Substitutions in a minibinder against a bacterial N-acetyltransferase

A phenylalanine on one helix of the target, a bacterial N-acetyltransferase, marked the binding site, with a glycine-rich loop on one side and an arginine further along the helix. The binder had 91 residues. Every structure and outcome described here was computed, and none was measured.

Target sequence: MSDETVRNNPAKGRFELEIDGSLALAEYVLSDGVMVFTHTESPPALQGRGAASRLIHGALLQARDQGLKVRATCSFVVAYLKRHPEFADIEG

Starting binder: SSFDDDDEDVDEDDVFDAIASFDQKKISDKTLKQLVKAAKKAKKTGDAKKLEKLLKKNGLENLLKNYDNPRKFGKMLIKGYKIMMEVRRSQ

Predicted starting complex, target first:
């Protein structure tokens, strides 16, 4: 609840959300100011708890704060962007 | 607008957990159609027994952790299916 934060791990090309020792991740490729989300993975312990939405929401906020454009090839992130028009301004 | 009663009890986080699970497990279109058929029965009748069996068979049993009403669960999965198939067809 309180300090579970979405964090960027640029060395691994992914955002991470750790809750109770379990790690959800959103992988990306970053090139020329465009971040392309390619894979999202949530471990069994975090499934059904809204972790995937929290992870990608936090990742998109950070991409916006850095002036990046975002694209997605994984279906989850494509679906998320379609349902969250507040990020339409950073789609590239 | 005034006719969105069908979505009133559906938690968006649950819908996106289902979408994420379908994507992560690489669930085929054929299997999604089977799941949706069972989800429609659960939504309409409250009988989720076939849906639960199909979820377990396909490694999706953790979605059942949100299960407190079979009709609501069926509705959520149908919404997740519709969104996922729209995305797959547009790709």
């Amino acid at each position: 609840m309180s300090d579970e934060t979405v964090r960027n791990n640029p060395a691994k090309g992914r955002f991470e959300l750790e809750i109770d020792g379990s790690l959800a991740l959103a992988e990306y490729v970053l090139s020329d100011g465009v971040m392309v989300f390619t894979h999202t993975e949530s471990p069994p312990a975090l499934q059904g708890r809204g972790a995937a939405s929290r992870l990608i929401h936090g990742a998109l906020l950070q991409a916006r704060d850095q002036g990046l454009k975002v694209r997605a090839t994984c279906s989850f992130v494509v679906a998320y962007l379609k349902r969250h028009p507040e990020f339409a301004d950073i789609e590239g | 607008s005034s006719f969105d009663d069908d979505d009133e009890d559906v938690d968006e986080d649950d819908v996106f957990d289902a979408i994420a699970s379908f994507d992560q497990k690489k669930i085929s279109d054929k299997t999604l159609k089977q799941l949706v058929k069972a989800a429609k029965k659960a939504k309409k009748t409250g009988d989720a027994k076939k849906l639960e069996k199909l979820l377990k068979k396909n490694g999706l049993e953790n979605l059942l952790k949100n299960y407190d009403n079979p009709r609501k669960f069926g509705k959520m999965l149908i919404k997740g299916y519709k969104i996922m198939m729209e995305v797959r067809r547009s790709q």

In the starting model, the binder's Phe16, Ile19 and Ala20 gathered around that phenylalanine, the target's Phe76. The binder's Asp17 hydrogen-bonded to the target's loop backbone at Gly48, Arg49 and Gly50, and its Asp23 to the backbone of Ser75 and Phe76. Each step altered the current lead, the best binder up to that point.

Step 1, p.Met84Leu, replaced a methionine in the binder's fifth helix that rested against the target's Ser75. The variant was expected to be a stronger binder and became the current lead. Leucine only grazed Ser75, and the binder's Asn62 lost a hydrogen bond to the target's Gln47. The contacts did not explain the gain, though the less flexible leucine may have steadied the helix.

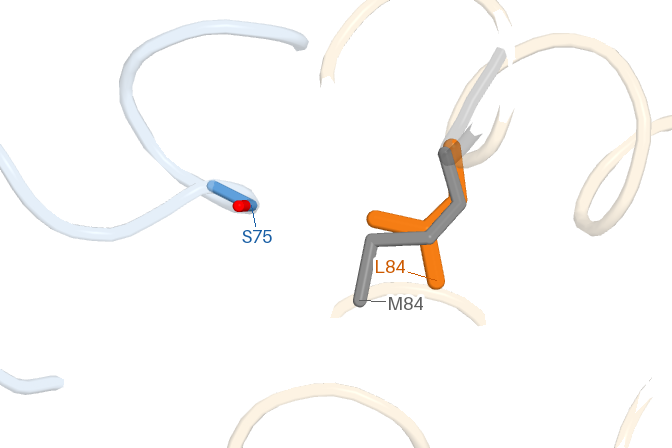
The p.Met84Leu substitution beside the target's Ser75, with the old side chain gray, the new one orange and target residues blue. In every panel, a dashed line is a polar contact in that particular model; a bond that most other predictions lack is treated as absent in the text.

Step 2 was p.Gln24Asn + p.Glu86Ser. Gln24, in a loop, lay against the target's Glu41 and hydrogen-bonded to its Ser42 backbone, while Glu86 had no stable partner. The pair was computed to be unfavorable and was dropped. Asn24 merely skimmed the target from His39 to Ser42, and Ser86 brushed its Lys82. The shorter amide may have lacked reach, but either substitution could have been responsible.

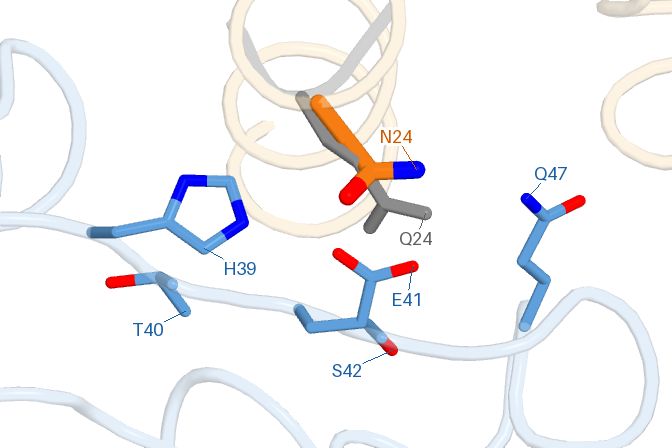
The p.Gln24Asn substitution near the target's His39, Thr40, Glu41 and Ser42.

In step 3, p.Ser21Ala + p.Leu35Ile changed a first-helix serine that grazed the target's Gln47 and a leucine with no steady target contact. A stronger binder was expected, and both substitutions were kept. Neither position gained contacts, but the binder's Asp17 added a bond to the target's Ala51 backbone and its Lys65 met the target's Gly48, while Gln24 lost its hold. Alanine favors helices more than serine does, so an indirect benefit was plausible, though not isolated.

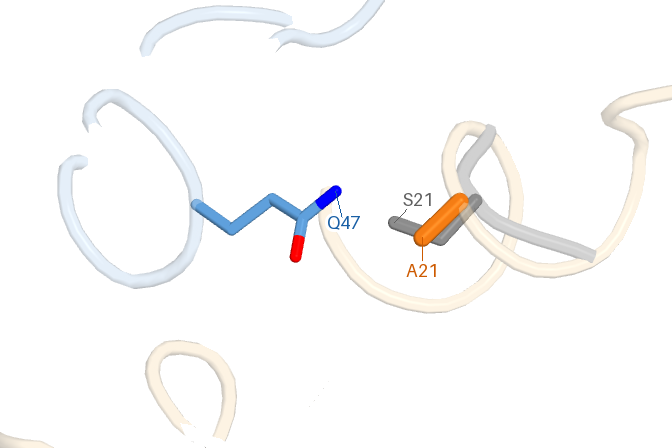
The p.Ser21Ala substitution beside the target's Gln47.

Step 4, p.Ala20Gly, removed a methyl group that sat against the target's Phe76. This was computed to be unfavorable, and alanine stayed. Glycine scarcely reached the ring, and although the binder's Gln24 regained its contacts, Asp17 and Asp23 lost some backbone bonds. Glycine probably gave up nonpolar packing and loosened the helix as well.

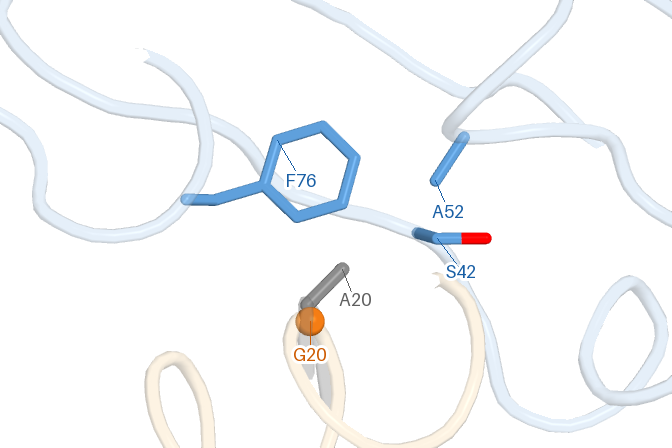
The p.Ala20Gly substitution with the target's Ser42, Ala52 and Phe76.

Step 5 combined p.Leu64Ala + p.Ile83Met. Leu64 had no lasting target contact, and Ile83 lightly touched the target's Ala79 and Arg83. The result was expected to be a stronger binder and took over as the current lead. Met83 settled against the target's Arg83, Ala64 stayed clear of the target, and the binder's Asp13 gained a hydrogen bond to the target's Ser53. A long, flexible methionine may suit the hydrocarbon stem of arginine, although its share of the gain was unknown.

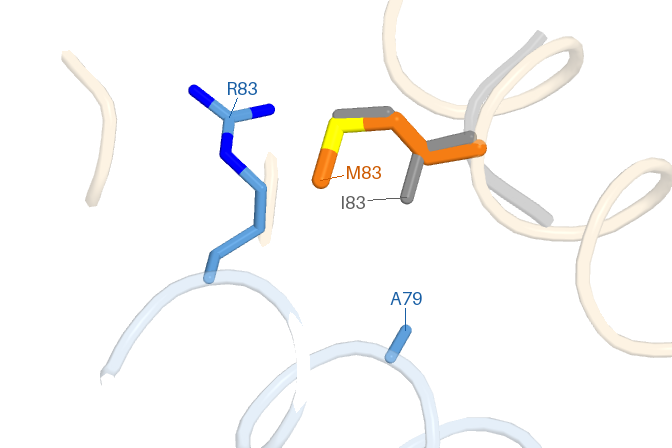
The p.Ile83Met substitution near the target's Ala79 and Arg83.

Step 6 tried p.Asp23Gln + p.Asn58Ala, replacing the aspartate bonded to the backbone of the target's Ser75 and Phe76, and an asparagine without a steady partner. The pair was computed to be neutral and was not adopted. Gln23 bonded instead to the target's Thr40 backbone and leaned on Phe76, perhaps an even trade, while Ala58 made no stable contact.

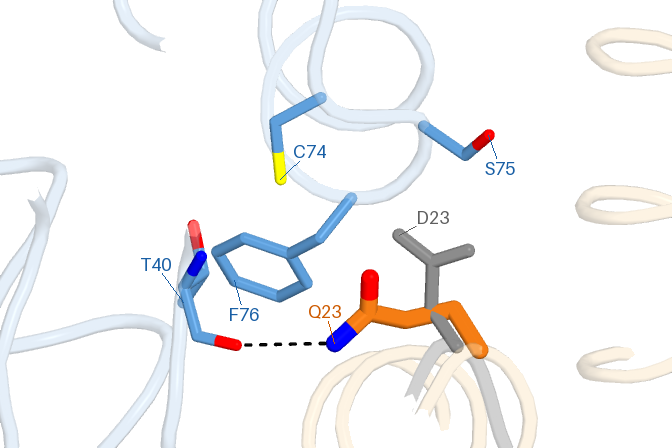
The p.Asp23Gln substitution among the target's Thr40, Cys74, Ser75 and Phe76.

Step 7 was p.Glu12Tyr + p.Asp17Trp. Glu12, initially salt-bridged to the target's Arg83, by then only brushed Arg83 and His84, while Asp17 bonded to the target's backbone from Gly48 through Ala52. The variant was expected to be a much weaker binder and was discarded. Tyr12 lay on Arg83 and Trp17 on the target's Ser42 and Gln47, but the binder shifted, and its Ile19 and Ala20 came off Phe76. A small carboxylate can accept hydrogen bonds from a row of backbone NH groups, which a bulky indole cannot, so losing Asp17 was the likelier cause.

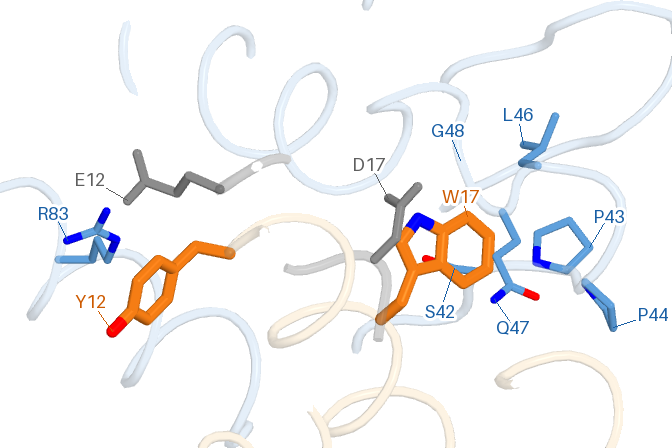
The p.Glu12Tyr + p.Asp17Trp substitutions with the target's Ser42, Gln47, Gly48 and Arg83.

Step 8, p.Leu60Ile, altered a fourth-helix residue in faint contact with the target's Gln47. Binding was expected to be about the same, so leucine remained. Isoleucine packed more closely on Gln47, but that contact apparently added little.

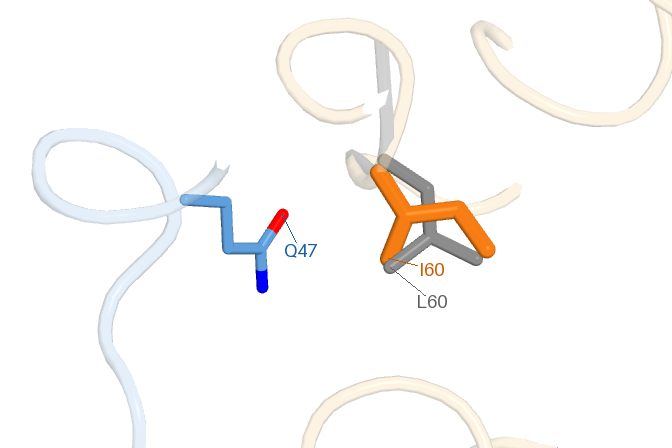
The p.Leu60Ile substitution beside the target's Gln47.

Step 9, p.Leu60Asn, put a polar group in place of the same lightly touching leucine. It too was computed to be neutral and was left out. Asn60 hydrogen-bonded to the target's Gln47, while the binder's Asp17 lost its bonds to the target's Ala51 and Ala52. With nonpolar and polar side chains faring alike, position 60 seemed permissive.

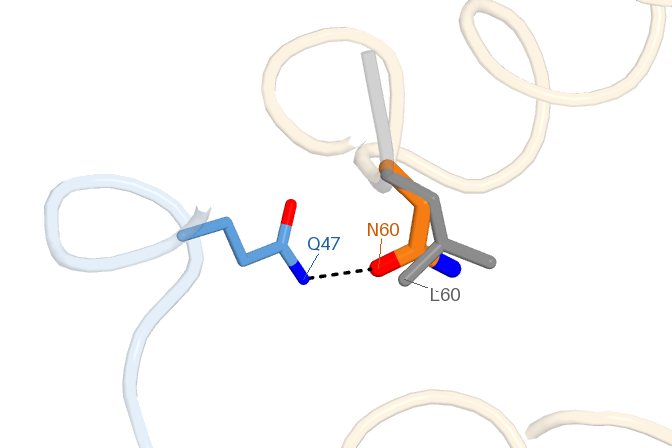
The p.Leu60Asn substitution beside the target's Gln47.

Step 10 paired p.Phe16Tyr + p.Asp17Val. Phe16 nestled among the target's Phe76, Ala79, Tyr80, Arg83 and His84, and Asp17 held the glycine-rich loop. The pair was computed to be strongly unfavorable and was rejected. Tyr16 kept that packing except for His84, but Val17 made only glancing contacts, the binder shifted, and its Asp23 lost its backbone bonds. Valine's side chain cannot hydrogen-bond, which again pointed to Asp17, though the added tyrosine hydroxyl may have contributed.

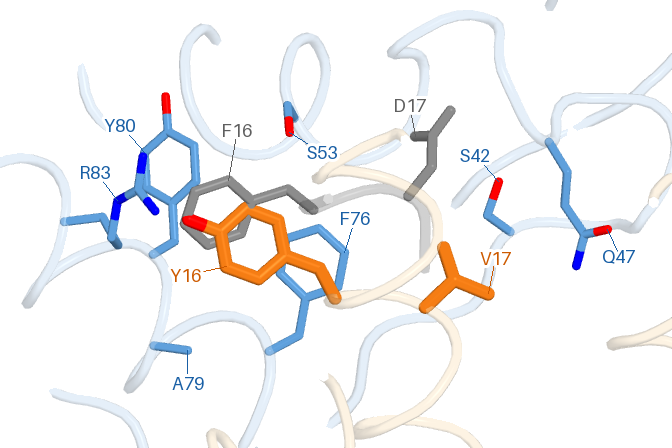
The p.Phe16Tyr + p.Asp17Val substitutions with the target's Ser42, Gln47, Phe76, Tyr80 and Arg83.

In step 11, p.Phe16Met + p.Asn62Gln replaced the same phenylalanine and an asparagine that bonded to the target's Pro44 backbone and touched its Gln47. A weaker binder was expected, and the current lead stood. Met16 reached the same target residues except His84, Gln62 lost the Pro44 bond, and the binder's Asp13 let go of the target's Ser53. A flat ring may fill this partly aromatic patch better, but the lost hydrogen bonds could also account for the decline.

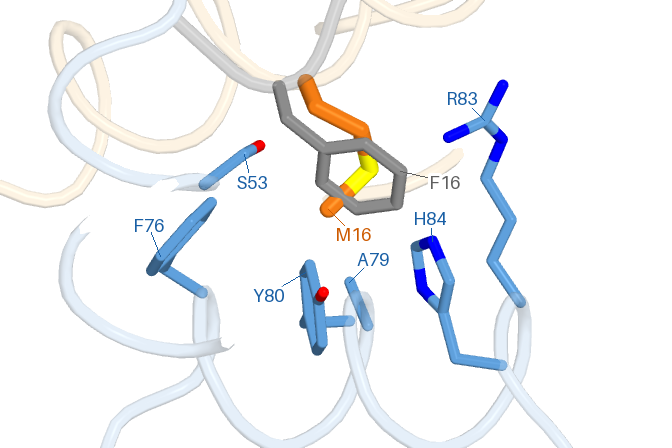
The p.Phe16Met substitution among the target's Phe76, Ala79, Tyr80, Arg83 and His84.

Step 12 was p.Leu63His + p.Lys79Arg. Leu63 rested on the target's Gln47, and Lys79 sat near the like-charged Arg83 of the target. The combination was computed to be highly unfavorable and was set aside. His63 still touched Gln47 and Arg79 preserved the charge repulsion, while the binder's Asn62 slipped off Gln47. These modest changes hardly explained so large a drop, though polar histidine may have disturbed the binder's own packing.

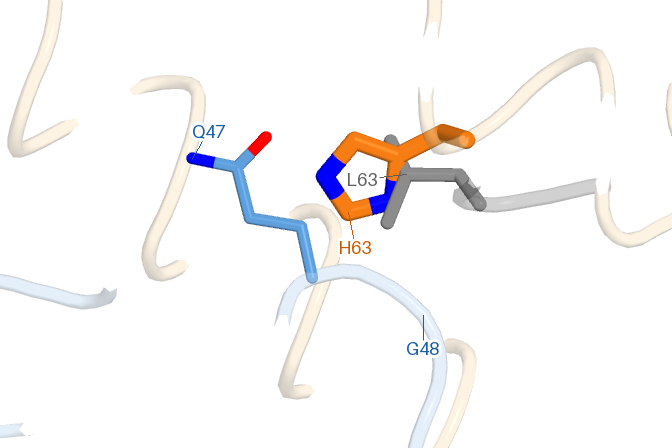
The p.Leu63His substitution near the target's Gln47 and Gly48.

Step 13, p.Leu63Ile + p.Met83Ile, changed the leucine on the target's Gln47 and reverted the methionine on its Arg83. This variant was expected to be a far weaker binder and was not kept. Ile83 still packed on Arg83, but Ile63 only skimmed the target's Gln47 and Gly48, and the binder's Asn62 and Asp13 lost hydrogen bonds. Together with step 12, this suggested that leucine's shape mattered at position 63, although the reversion may have cost something too.

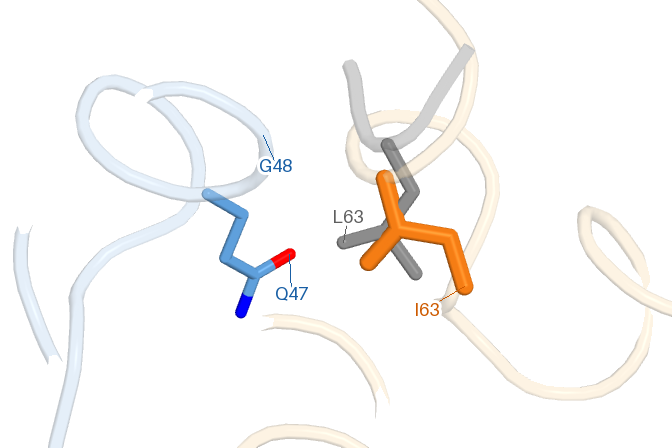
The p.Leu63Ile substitution near the target's Gln47 and Gly48.

Step 14 introduced p.Ile19His + p.Ser90Lys, where Ile19 packed against the target's Phe76 and Ser90 brushed its Lys82. The pair was computed to be very unfavorable, leaving the current lead in place. His19 touched Phe76 and hydrogen-bonded to the target's Ser75, and the binder's Glu86 gained a salt bridge to the target's Arg83. However, Lys90 placed a positive charge beside Lys82, and Asp17 lost part of its grip. Repulsion, a polar ring in a nonpolar cluster, or both may have outweighed the new bonds.

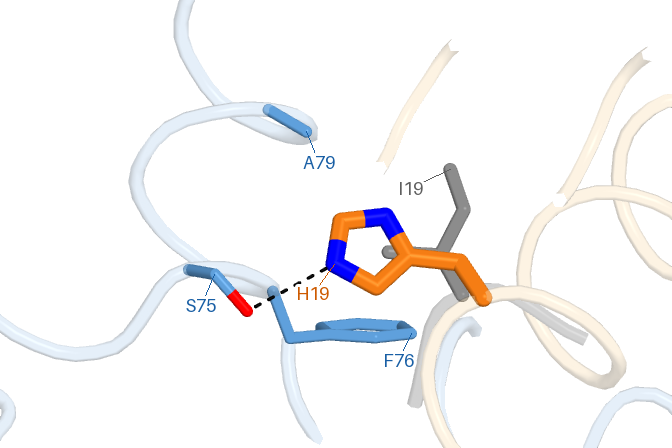
The p.Ile19His substitution with the target's Ser75, Phe76 and Ala79.

Step 15, p.Glu12Gln, removed the charge from the glutamate that grazed the target's Arg83 and His84. Binding was expected to be essentially unchanged, and glutamate was retained. Gln12 hydrogen-bonded to Arg83, but such a bond may gain little where water competes.

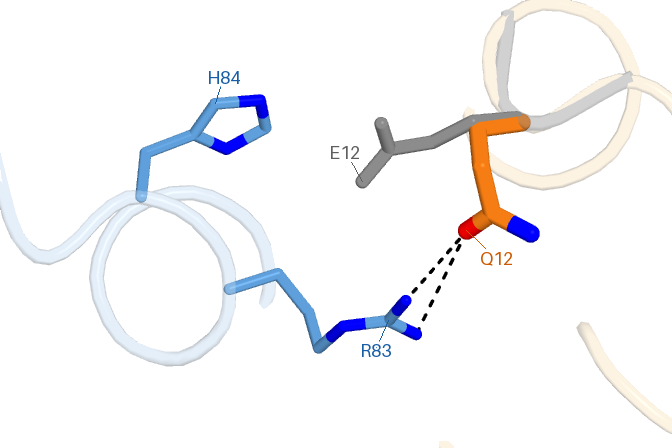
The p.Glu12Gln substitution near the target's Arg83 and His84.

Step 16, p.Glu12Ala, cut that loosely engaged glutamate back to a methyl group. The substitution was computed to be neutral and was not carried forward. Ala12 had no steady target contact, implying that position 12 contributed little and strengthening the case against p.Asp17Trp in step 7.

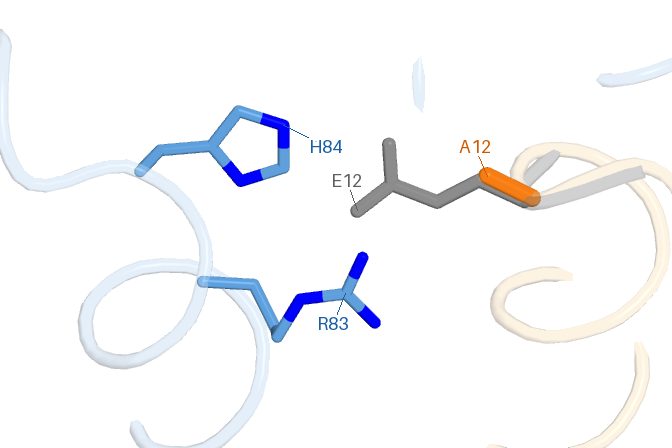
The p.Glu12Ala substitution near the target's Arg83 and His84.

The best design overall came from step 5 and carried p.Ser21Ala + p.Leu35Ile + p.Leu64Ala + p.Ile83Met + p.Met84Leu. It had a confidently modelled interface and was expected to be a much stronger binder than the starting design.

Final binder: SSFDDDDEDVDEDDVFDAIAAFDQKKISDKTLKQIVKAAKKAKKTGDAKKLEKLLKKNGLENLAKNYDNPRKFGKMLIKGYKMLMEVRRSQ

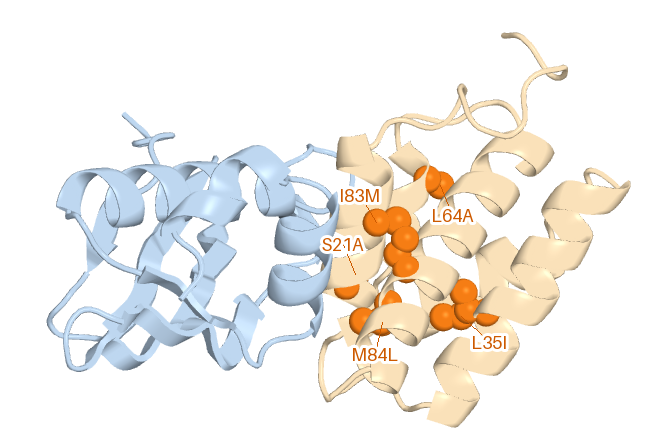
The final complex, with the target pale blue, the binder pale orange and side chains that differ from the start as orange spheres.

For this target, the predictions favored a nonpolar cluster around its Phe76, made of the binder's Phe16, Ile19 and Ala20, and a small carboxylate at binder position 17 facing the backbone of the glycine-rich loop. They also favored Leu63 against the target's Gln47, Leu84 near its Ser75 and, more tentatively, Met83 along its Arg83. Only positions 20 and 84 among these were tested alone, so the other preferences were inferences. Binder positions 12 and 60 tolerated varied side chains, and position 23 appeared to accept glutamine. The predictions argued against glycine at binder position 20 and, from paired substitutions, against nonpolar or bulky residues at 17, histidine at 19, replacing leucine at 63, and positive charge beside the target's Lys82.